# Side-chain replacements in a nanobody designed against an acetolactate synthase small subunit

## Sequences and site

Target, an acetolactate synthase small subunit from the Terrabacteria group (possibly one domain of it): MMEKFVIAILVDNQPGVLTRISSMFTRRGFNIDSLTVGETEDPNLSRITIVTHGDDSVRKQIIKQCKKLYNVMEVKVMDEEQSVKRELALIKLRNRPETRQDILSAVDIFRSKIIDYSPNTLCVEITGETSKINAFIAAVQPIGILEMCRTGIVSLDRGCTYLNRNTRTTEDQKVE

Starting nanobody: EVQLVESGGGLVQAGGSLRLSCVASGISLEGEILAWYRQPPGNERDWVATINDDRSVYADSVKGRFTVSRDNAKNTLYLQMNSLEPEDTATYYCWDFDAEIWGQGTLVTVSS

Backbone model:
């Protein structure tokens, strides 16, 4: 069964790590629907979030191959029900008198922000889960989207569970 | 336990009407941004409508035919669907953007 899933990868923050992961996906024919990279609370570690799709066999292979890569400390498939996911989008819209109130209403309904305003354009910042961002895009598409960029998904486990480096202590892993 | 439960789906002829309900338990819907989505057979979920307080916004495909509303006393979200078309056939889901909770869905079938 082809399914969409989210993988978190904790890596040493060293040159070439991202290239090695993306190259492994390419060599093995794994899809990358989205990829997000950023530093963690530990400046020596980066966290990579990949959205991909495949059957159970592909999922297991991705995990197995990621774990074999140099500088990969942890790999986890994020549980949709037991994780939080967020994305930020910046969306530039046409600013015309006849549609301005529709834009302002949509911005307010989705609890987003206008972060730039010009005579002919405006830019909206919206954060949230992917379905929220997609709904906002659908609501304003008829008005005219001039350009848009999205960060991709970041994700963490809910509750007391967290992703550790391989050399962890019992106290750092305790669930309180 | 926090749950959203949709109901009111069924078989209806084109041109007919149907009212869907989504009842929340374990969470108050008041103050939440709520939405209806639908998943046609073999397709991905599509956004239908969003409501925040008494303000609502609709997908182009349903404007003028569908109305989203809520009853905070009953902790229930509604979708009134009028002038139904075969293309409206789908499983309908309610969604709470703030709590990030889906309901289980209710099937609507519109026959020609």
């Amino acid at each position: 069964m082809m399914e969409k899933f989210v993988i978190a990868i904790l890596v040493d923050n060293q040159p070439g790590v991202l290239t090695r992961i993306s190259s492994m996906f390419t060599r093995r024919g794994f899809n990358i629907d989205s990829l997000t990279v950023g530093e963690t609370e530990d400046p020596n570690l980066s966290r990579i979030t990949i959205v991909t799709h495949g059957d159970d066999s592909v999922r297991k292979q991705i995990i197995k191959q990621c774990k074999k890569l140099y500088n990969v400390m942890e790999v986890k498939v994020m549980d949709e029900e037991q994780s939080v996911k967020r994305e930020l989008a910046l969306i530039k819209l046409r600013n015309r008198p006849e549609t301005r109130q529709d834009i302002l209403s949509a911005v307010d309904i989705f609890r987003s922000k206008i972060i730039d305003y010009s005579p002919n354009t405006l830019c909206v910042e919206i954060t949230g889960e992917t379905s929220k961002i997609n709904a906002f895009i659908a609501a304003v598409q008829p008005i005219g989207i001039l350009e848009m960029c999205r960060t991709g998904i970041v994700s963490l486990d809910r509750g007391c569970t967290y992703l550790n480096r391989n050399t962890r202590t019992t106290e750092d892993q305790k669930v309180e | 336990e926090v749950q959203l439960v949709e109901s009111g789906g069924g078989l209806v002829q084109a041109g007919g009407s149907l009212r869907l309900s989504c009842v929340a338990s374990g969470i108050s819907l008041e103050g939440e941004i709520l939405a209806w989505y639908r998943q046609p057979p073999g397709n991905e979920r599509d956004w239908v409508a969003t409501i925040n307080d008494d303000r609502s916004v609709y997908a182009d495909s349903v404007k003028g035919r569908f109305t989203v509303s809520r009853d905070n006393a009953k902790n229930t979200l509604y979708l009134q669907m009028n002038s139904l078309e075969p293309e409206d056939t789908a499983t309908y889901y309610c969604w709470d953007f703030d709590a990030e909770i889906w309901g289980q869905g209710t099937l609507v079938t519109v026959s020609s």

Residues are numbered sequentially along each chain shown, not by an antibody numbering scheme. Structures and outcomes alike were computed, so every statement about binding is a prediction with no experiment behind it.

The site was largely helical, taking in target D108, I109 and F110, then S131, K132, A135, A138, A139 and P142. Target R86 lay on a strand, and R111, E129 and R158 in loops.

In the starting model, binder I33 in CDR1 and T50, N52, R55 and V57 in CDR2 gathered around target I109, F110 and R111. In CDR3, W95 and F97 faced the stretch from target E129 to K132, while D98 and E100 paired with target arginines. Framework residues Y37, W47 and D60 also reached the target. Each variant was made from, and compared with, the best design at that point, called the parent.

## N52D

Replacing N52 in CDR2 with aspartate decreased predicted affinity. The asparagine had lain against target I109 and hydrogen-bonded to its backbone. Aspartate kept the side-chain contact and formed a salt bridge with target R111, but lost the hydrogen bond and brought a negative charge close to target D108. Binder G31 and D98 also lost their bonds to R111, and I33 left target F110. The new ion pair probably did not compensate for the repulsion and these losses.

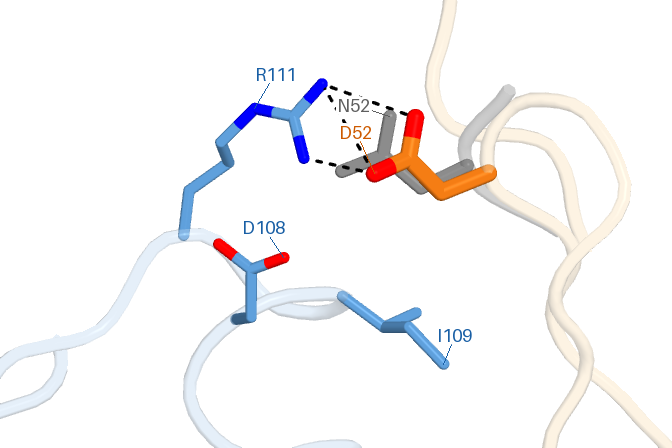
N52D with target D108, I109 and R111, showing the old side chain in gray, the new one in orange and the target's residues in blue. Here and below, any dashes link polar atoms that lie close in one sampled model; some don't hold up in repeat predictions, and the text doesn't count them.

## F97D

With F97D in CDR3, predicted affinity was essentially unchanged. The phenyl ring had touched target F110, S131 and K132, whereas aspartate touched only K132. Binder T50 also lost contact with target I109, and W95 lost its hydrogen bond to S131. Either these contacts contributed little, or a negative charge near the lysine offset their loss, although no salt bridge formed. The parent was retained.

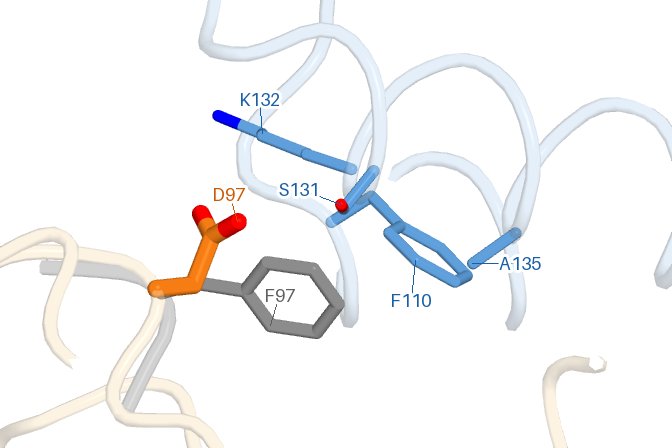
F97D with target F110, S131, K132 and A135.

## E100S

The CDR3 replacement E100S left the design about as likely to bind, by the model. Glutamate had formed salt bridges with target R86 and R158. Serine gave these up and hydrogen-bonded to target E129, while binder N52 gained a hydrogen bond to the backbone of target D108. The salt bridges thus appeared replaceable, at least when other polar contacts formed, but the variant was not carried forward.

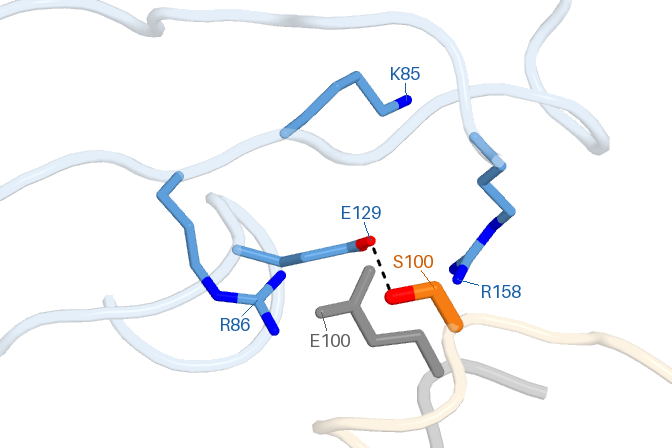
E100S with target K85, R86, E129 and R158.

## E32L and R55P

When E32L in CDR1 was combined with R55P in CDR2, the modelled interface deteriorated. E32 had only grazed target R111, and leucine made no consistent contact. R55 had lain along target I109 and formed a salt bridge with D108, and proline kept only the I109 contact. Binder N52 gained hydrogen bonds to R111 and the D108 backbone, but D98 lost its salt bridge with R111. The missing ion pairs, or proline's constraint on the loop, could explain the result, though neither replacement was tested alone.

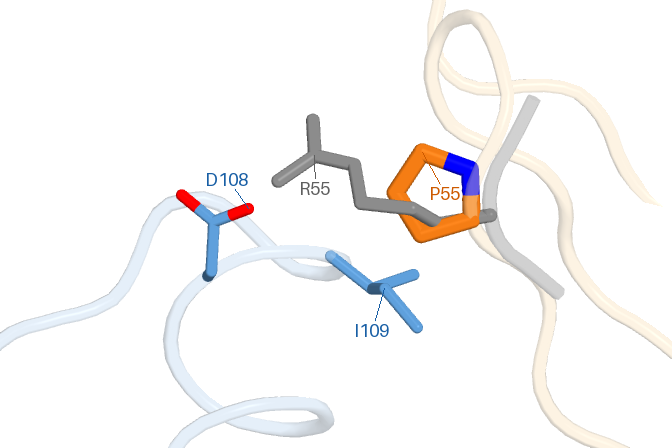
R55P with target D108 and I109.

## D98L

D98L, in CDR3, made the design less likely to bind, by the model. Aspartate had formed a salt bridge with target R111, whereas leucine had no lasting contact with the target. Binder I33 also lost its contact with target F110. Leucine cannot pair with a guanidinium group, so the result suggested that this position was useful for its charge.

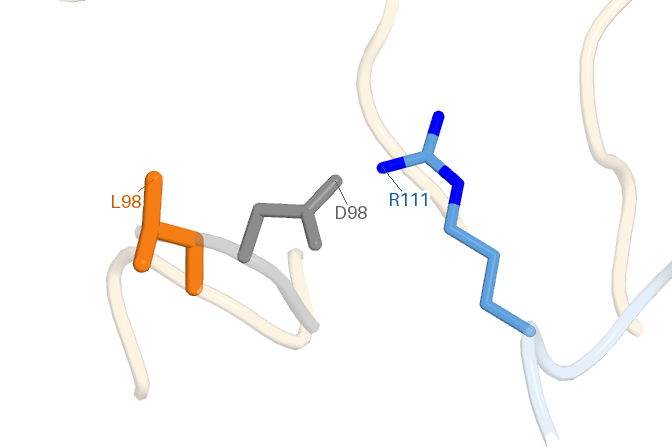
D98L with target R111.

## I33W

Predicted affinity decreased sharply with I33W in CDR1. Isoleucine had rested against target F110 and R111. Tryptophan kept these contacts, extended to I109 and K132, and hydrogen-bonded to the I109 backbone. Its neighbours paid a price: binder G31 lost its backbone hydrogen bond to R111, T50 left F110, and W95 lost its hydrogen bond to S131. Binder E100 also came close to the like-charged target E129. The rigid indole was probably too bulky, gaining contacts by disturbing the surrounding fit.

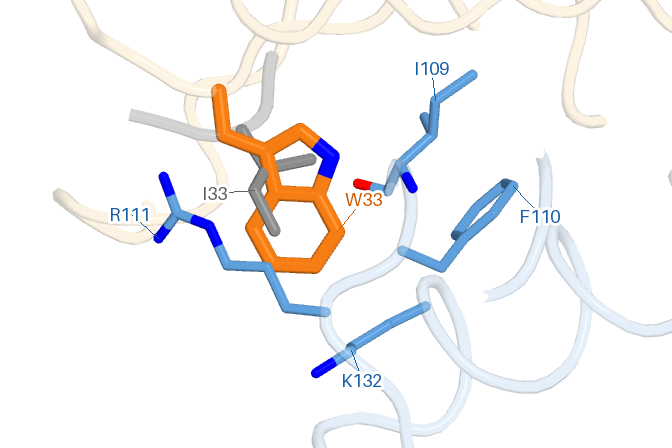
I33W with target I109, F110, R111 and K132.

## E32H

The modelled interface improved with E32H in CDR1. Glutamate and histidine both made only marginal contact with target R111, and no contacts changed elsewhere, so the contacts did not explain the gain. An effect on the loop's conformation or local charge was possible. This variant became the parent.

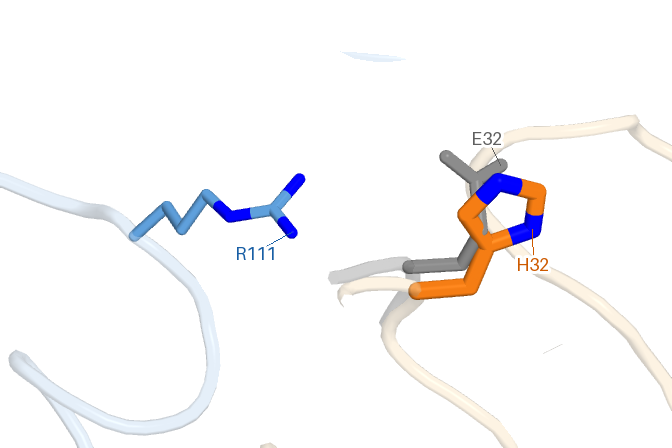
E32H with target R111.

## E100R

Reversing the charge in CDR3 with E100R decreased predicted affinity. In this parent, E100 formed a salt bridge with target R86. Arginine instead lay against target E129 and paired with it, while placing a positive charge near R86. Since serine had been tolerated here, repulsion or added bulk was a likelier cause than the loss of the original salt bridge.

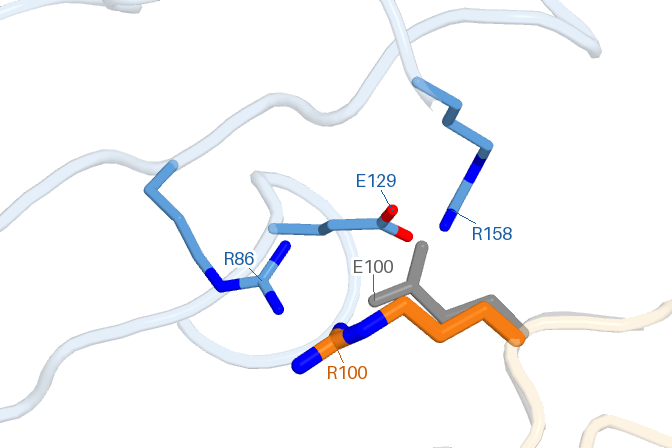
E100R with target R86, E129 and R158.

## T50A

The variant carrying T50A in CDR2 was less likely to bind, by the model. Threonine had touched both target I109 and F110, but alanine reached only F110. Binder N52 exchanged its hydrogen bond to the I109 backbone for one to target D108, I33 came against I109, and R55 against target S105. The smaller side chain seemed to loosen the fit at the hydrophobic patch, and the rearranged neighbours did not make up for it.

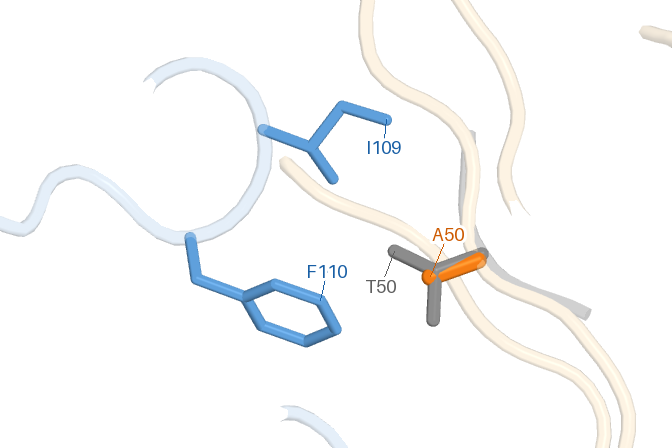
T50A with target I109 and F110.

## I33M

Predicted affinity increased when I33 in CDR1 became methionine. Both side chains lay against target F110 and R111, so the gain came without a new partner. Methionine is unbranched and flexible, and may have followed this surface more closely than isoleucine without the crowding suspected for tryptophan. I33M joined E32H in the parent.

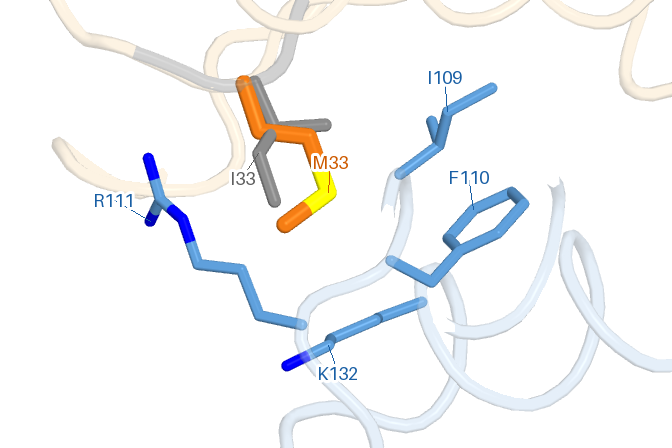
I33M with target I109, F110, R111 and K132.

## G31E and D98S

Together, G31E in CDR1 and D98S in CDR3 made the design much less likely to bind, by the model. Position 31 kept its backbone hydrogen bond to target R111, but the new glutamate formed no salt bridge. Serine at 98 only brushed R111, with which aspartate had paired. Binder N52 gained a hydrogen bond to R111, and T50 lost contact with target I109. Losing the ion pair was consistent with the D98L result, but removing glycine may also have strained CDR1, and the effects could not be separated.

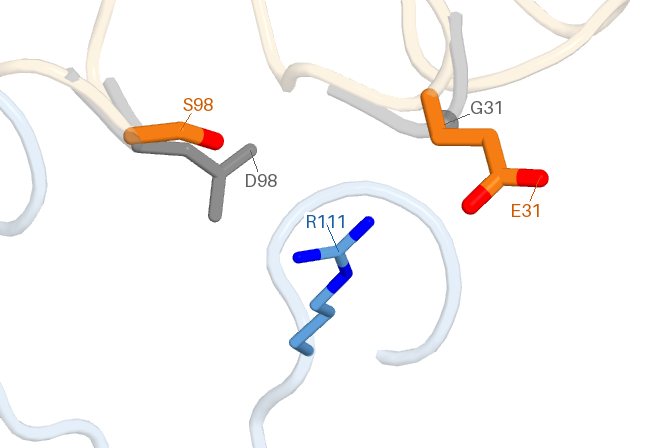
G31E and D98S with target R111.

## E30A

E30A, in CDR1, made no appreciable difference to predicted affinity. Neither glutamate nor alanine was in regular contact with the target, which fitted a position outside the interface. The parent kept E30.

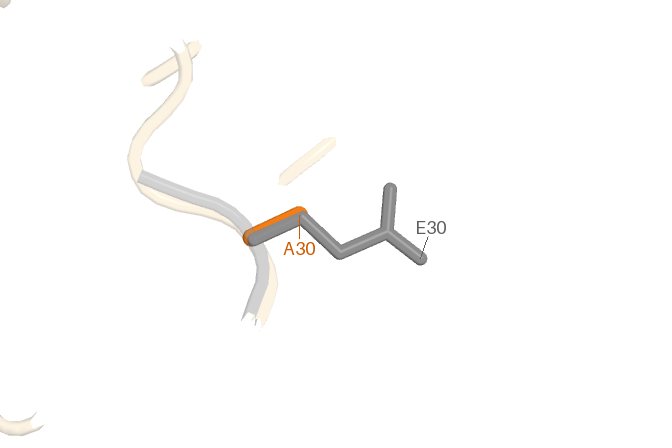
E30A, with no target residue near enough to be drawn.

## V57A and E100L

The modelled interface deteriorated with V57A in CDR2 and E100L in CDR3. Valine had sat against target I109 and F110, which alanine scarcely reached, and binder T50 also lost contact with I109. Leucine at 100 gave up the salt bridges with target R86 and R158 and rested against E129. Thinner hydrophobic packing and a nonpolar residue among charged groups were both plausible costs, and neither was isolated.

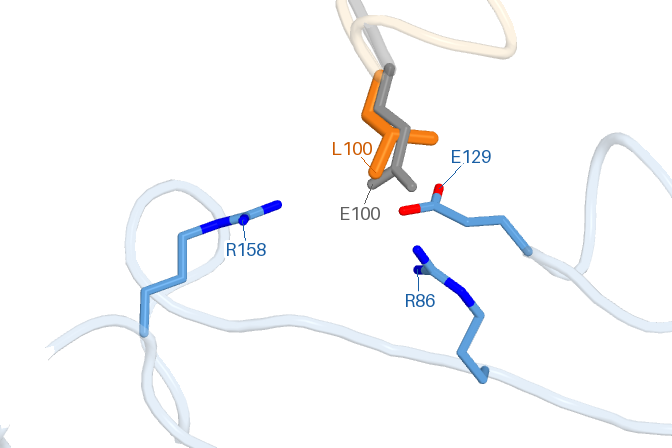
E100L with target R86, E129 and R158.

## W95Y and F97Y

Introducing W95Y and F97Y together in CDR3 increased predicted affinity. W95 had lain against target E129 and hydrogen-bonded to S131. Tyrosine kept the E129 contact and hydrogen-bonded to that residue instead. At 97, phenylalanine in this parent touched only target K132, as did tyrosine. A phenolic hydroxyl is a good donor to a carboxylate, which offered one explanation, but the gain could be assigned only to the pair. Both replacements were carried forward.

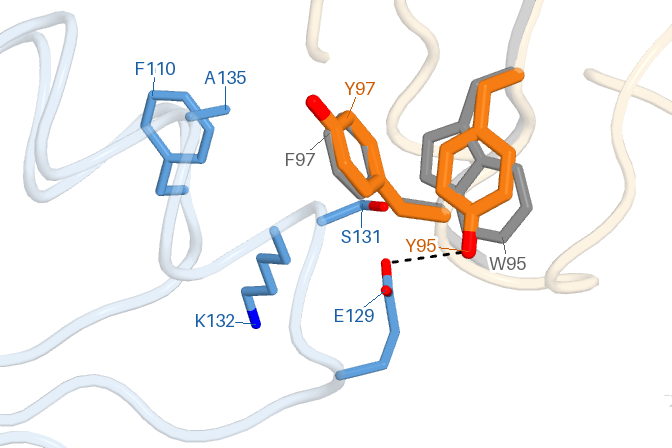
W95Y and F97Y with target F110, E129, S131, K132 and A135.

## T50M

With T50M in CDR2, predicted affinity decreased. Threonine in this parent touched only target F110, and methionine reached I109 as well. Binder M33 gained a contact with target K132, while E100 lost its packing against target E129 yet lay near that negative charge. As alanine had also fared worse, the position appeared to suit threonine's compact, branched shape or its hydroxyl, rather than simply rewarding more contact.

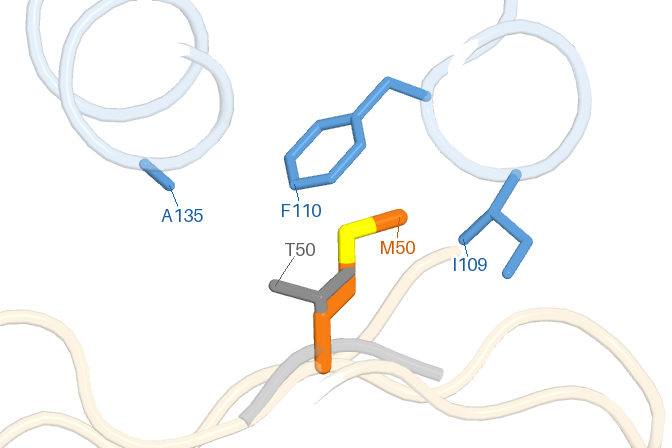
T50M with target I109, F110 and A135.

## S56E

The modelled interface was neither better nor worse to any clear degree with S56E in CDR2. Serine and glutamate both only skirted target I109, and the added charge found no partner. The parent was retained.

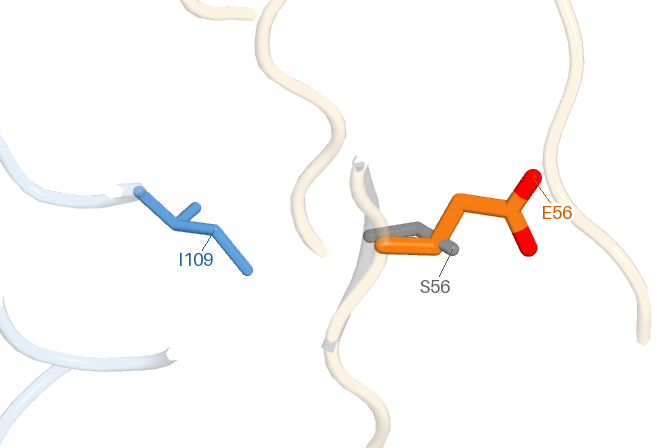
S56E with target I109.

## The resulting design

The best design carried E32H, I33M, W95Y and F97Y. By the model, it was far more likely to bind than the starting nanobody, and its interface was predicted with confidence.

Final nanobody: EVQLVESGGGLVQAGGSLRLSCVASGISLEGHMLAWYRQPPGNERDWVATINDDRSVYADSVKGRFTVSRDNAKNTLYLQMNSLEPEDTATYYCYDYDAEIWGQGTLVTVSS

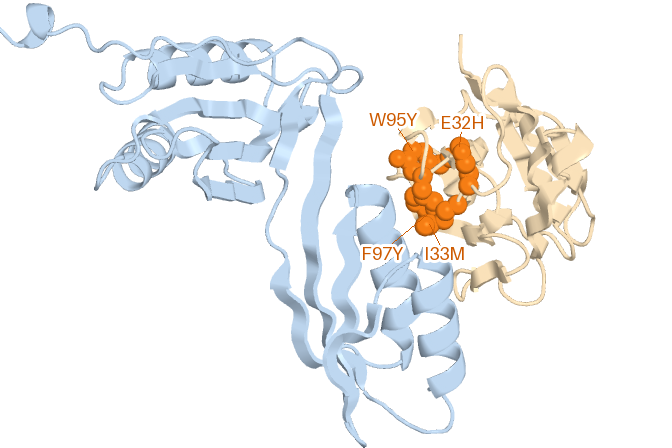
The whole final complex, with the target in pale blue, the binder in pale orange and the side chains that differ from the start as orange spheres.

## What the predictions favored

At target I109 and F110, the predictions favored closely fitted, moderately sized binder side chains: methionine at 33, threonine at 50 and, on less direct evidence, valine at 57. Neutral N52 suited the I109 backbone, with R55 pairing with the adjacent D108. Target R111 was served by the backbone of binder G31 and the carboxylate of D98, and every variant that lost this salt bridge had lower predicted affinity. Histidine was preferred to glutamate at 32, for reasons that remained unclear.

Near target E129 and K132, tyrosines at binder 95 and 97 were favored as a pair, although 97 had also tolerated aspartate. Position 100 accepted glutamate or serine, and the peripheral positions 30 and 56 were indifferent to the replacements tried. Framework Y37 hydrogen-bonded to the target S131 backbone, W47 covered A135, A138 and A139, and D60 touched P142, but none was varied.

The predictions argued against tryptophan at binder 33, shrinking or lengthening T50, a nonpolar residue at 98, an acid at 52 beside target D108, and arginine at 100 beside target R86. Additional contacts were a poor guide when they came at the expense of neighbouring ones.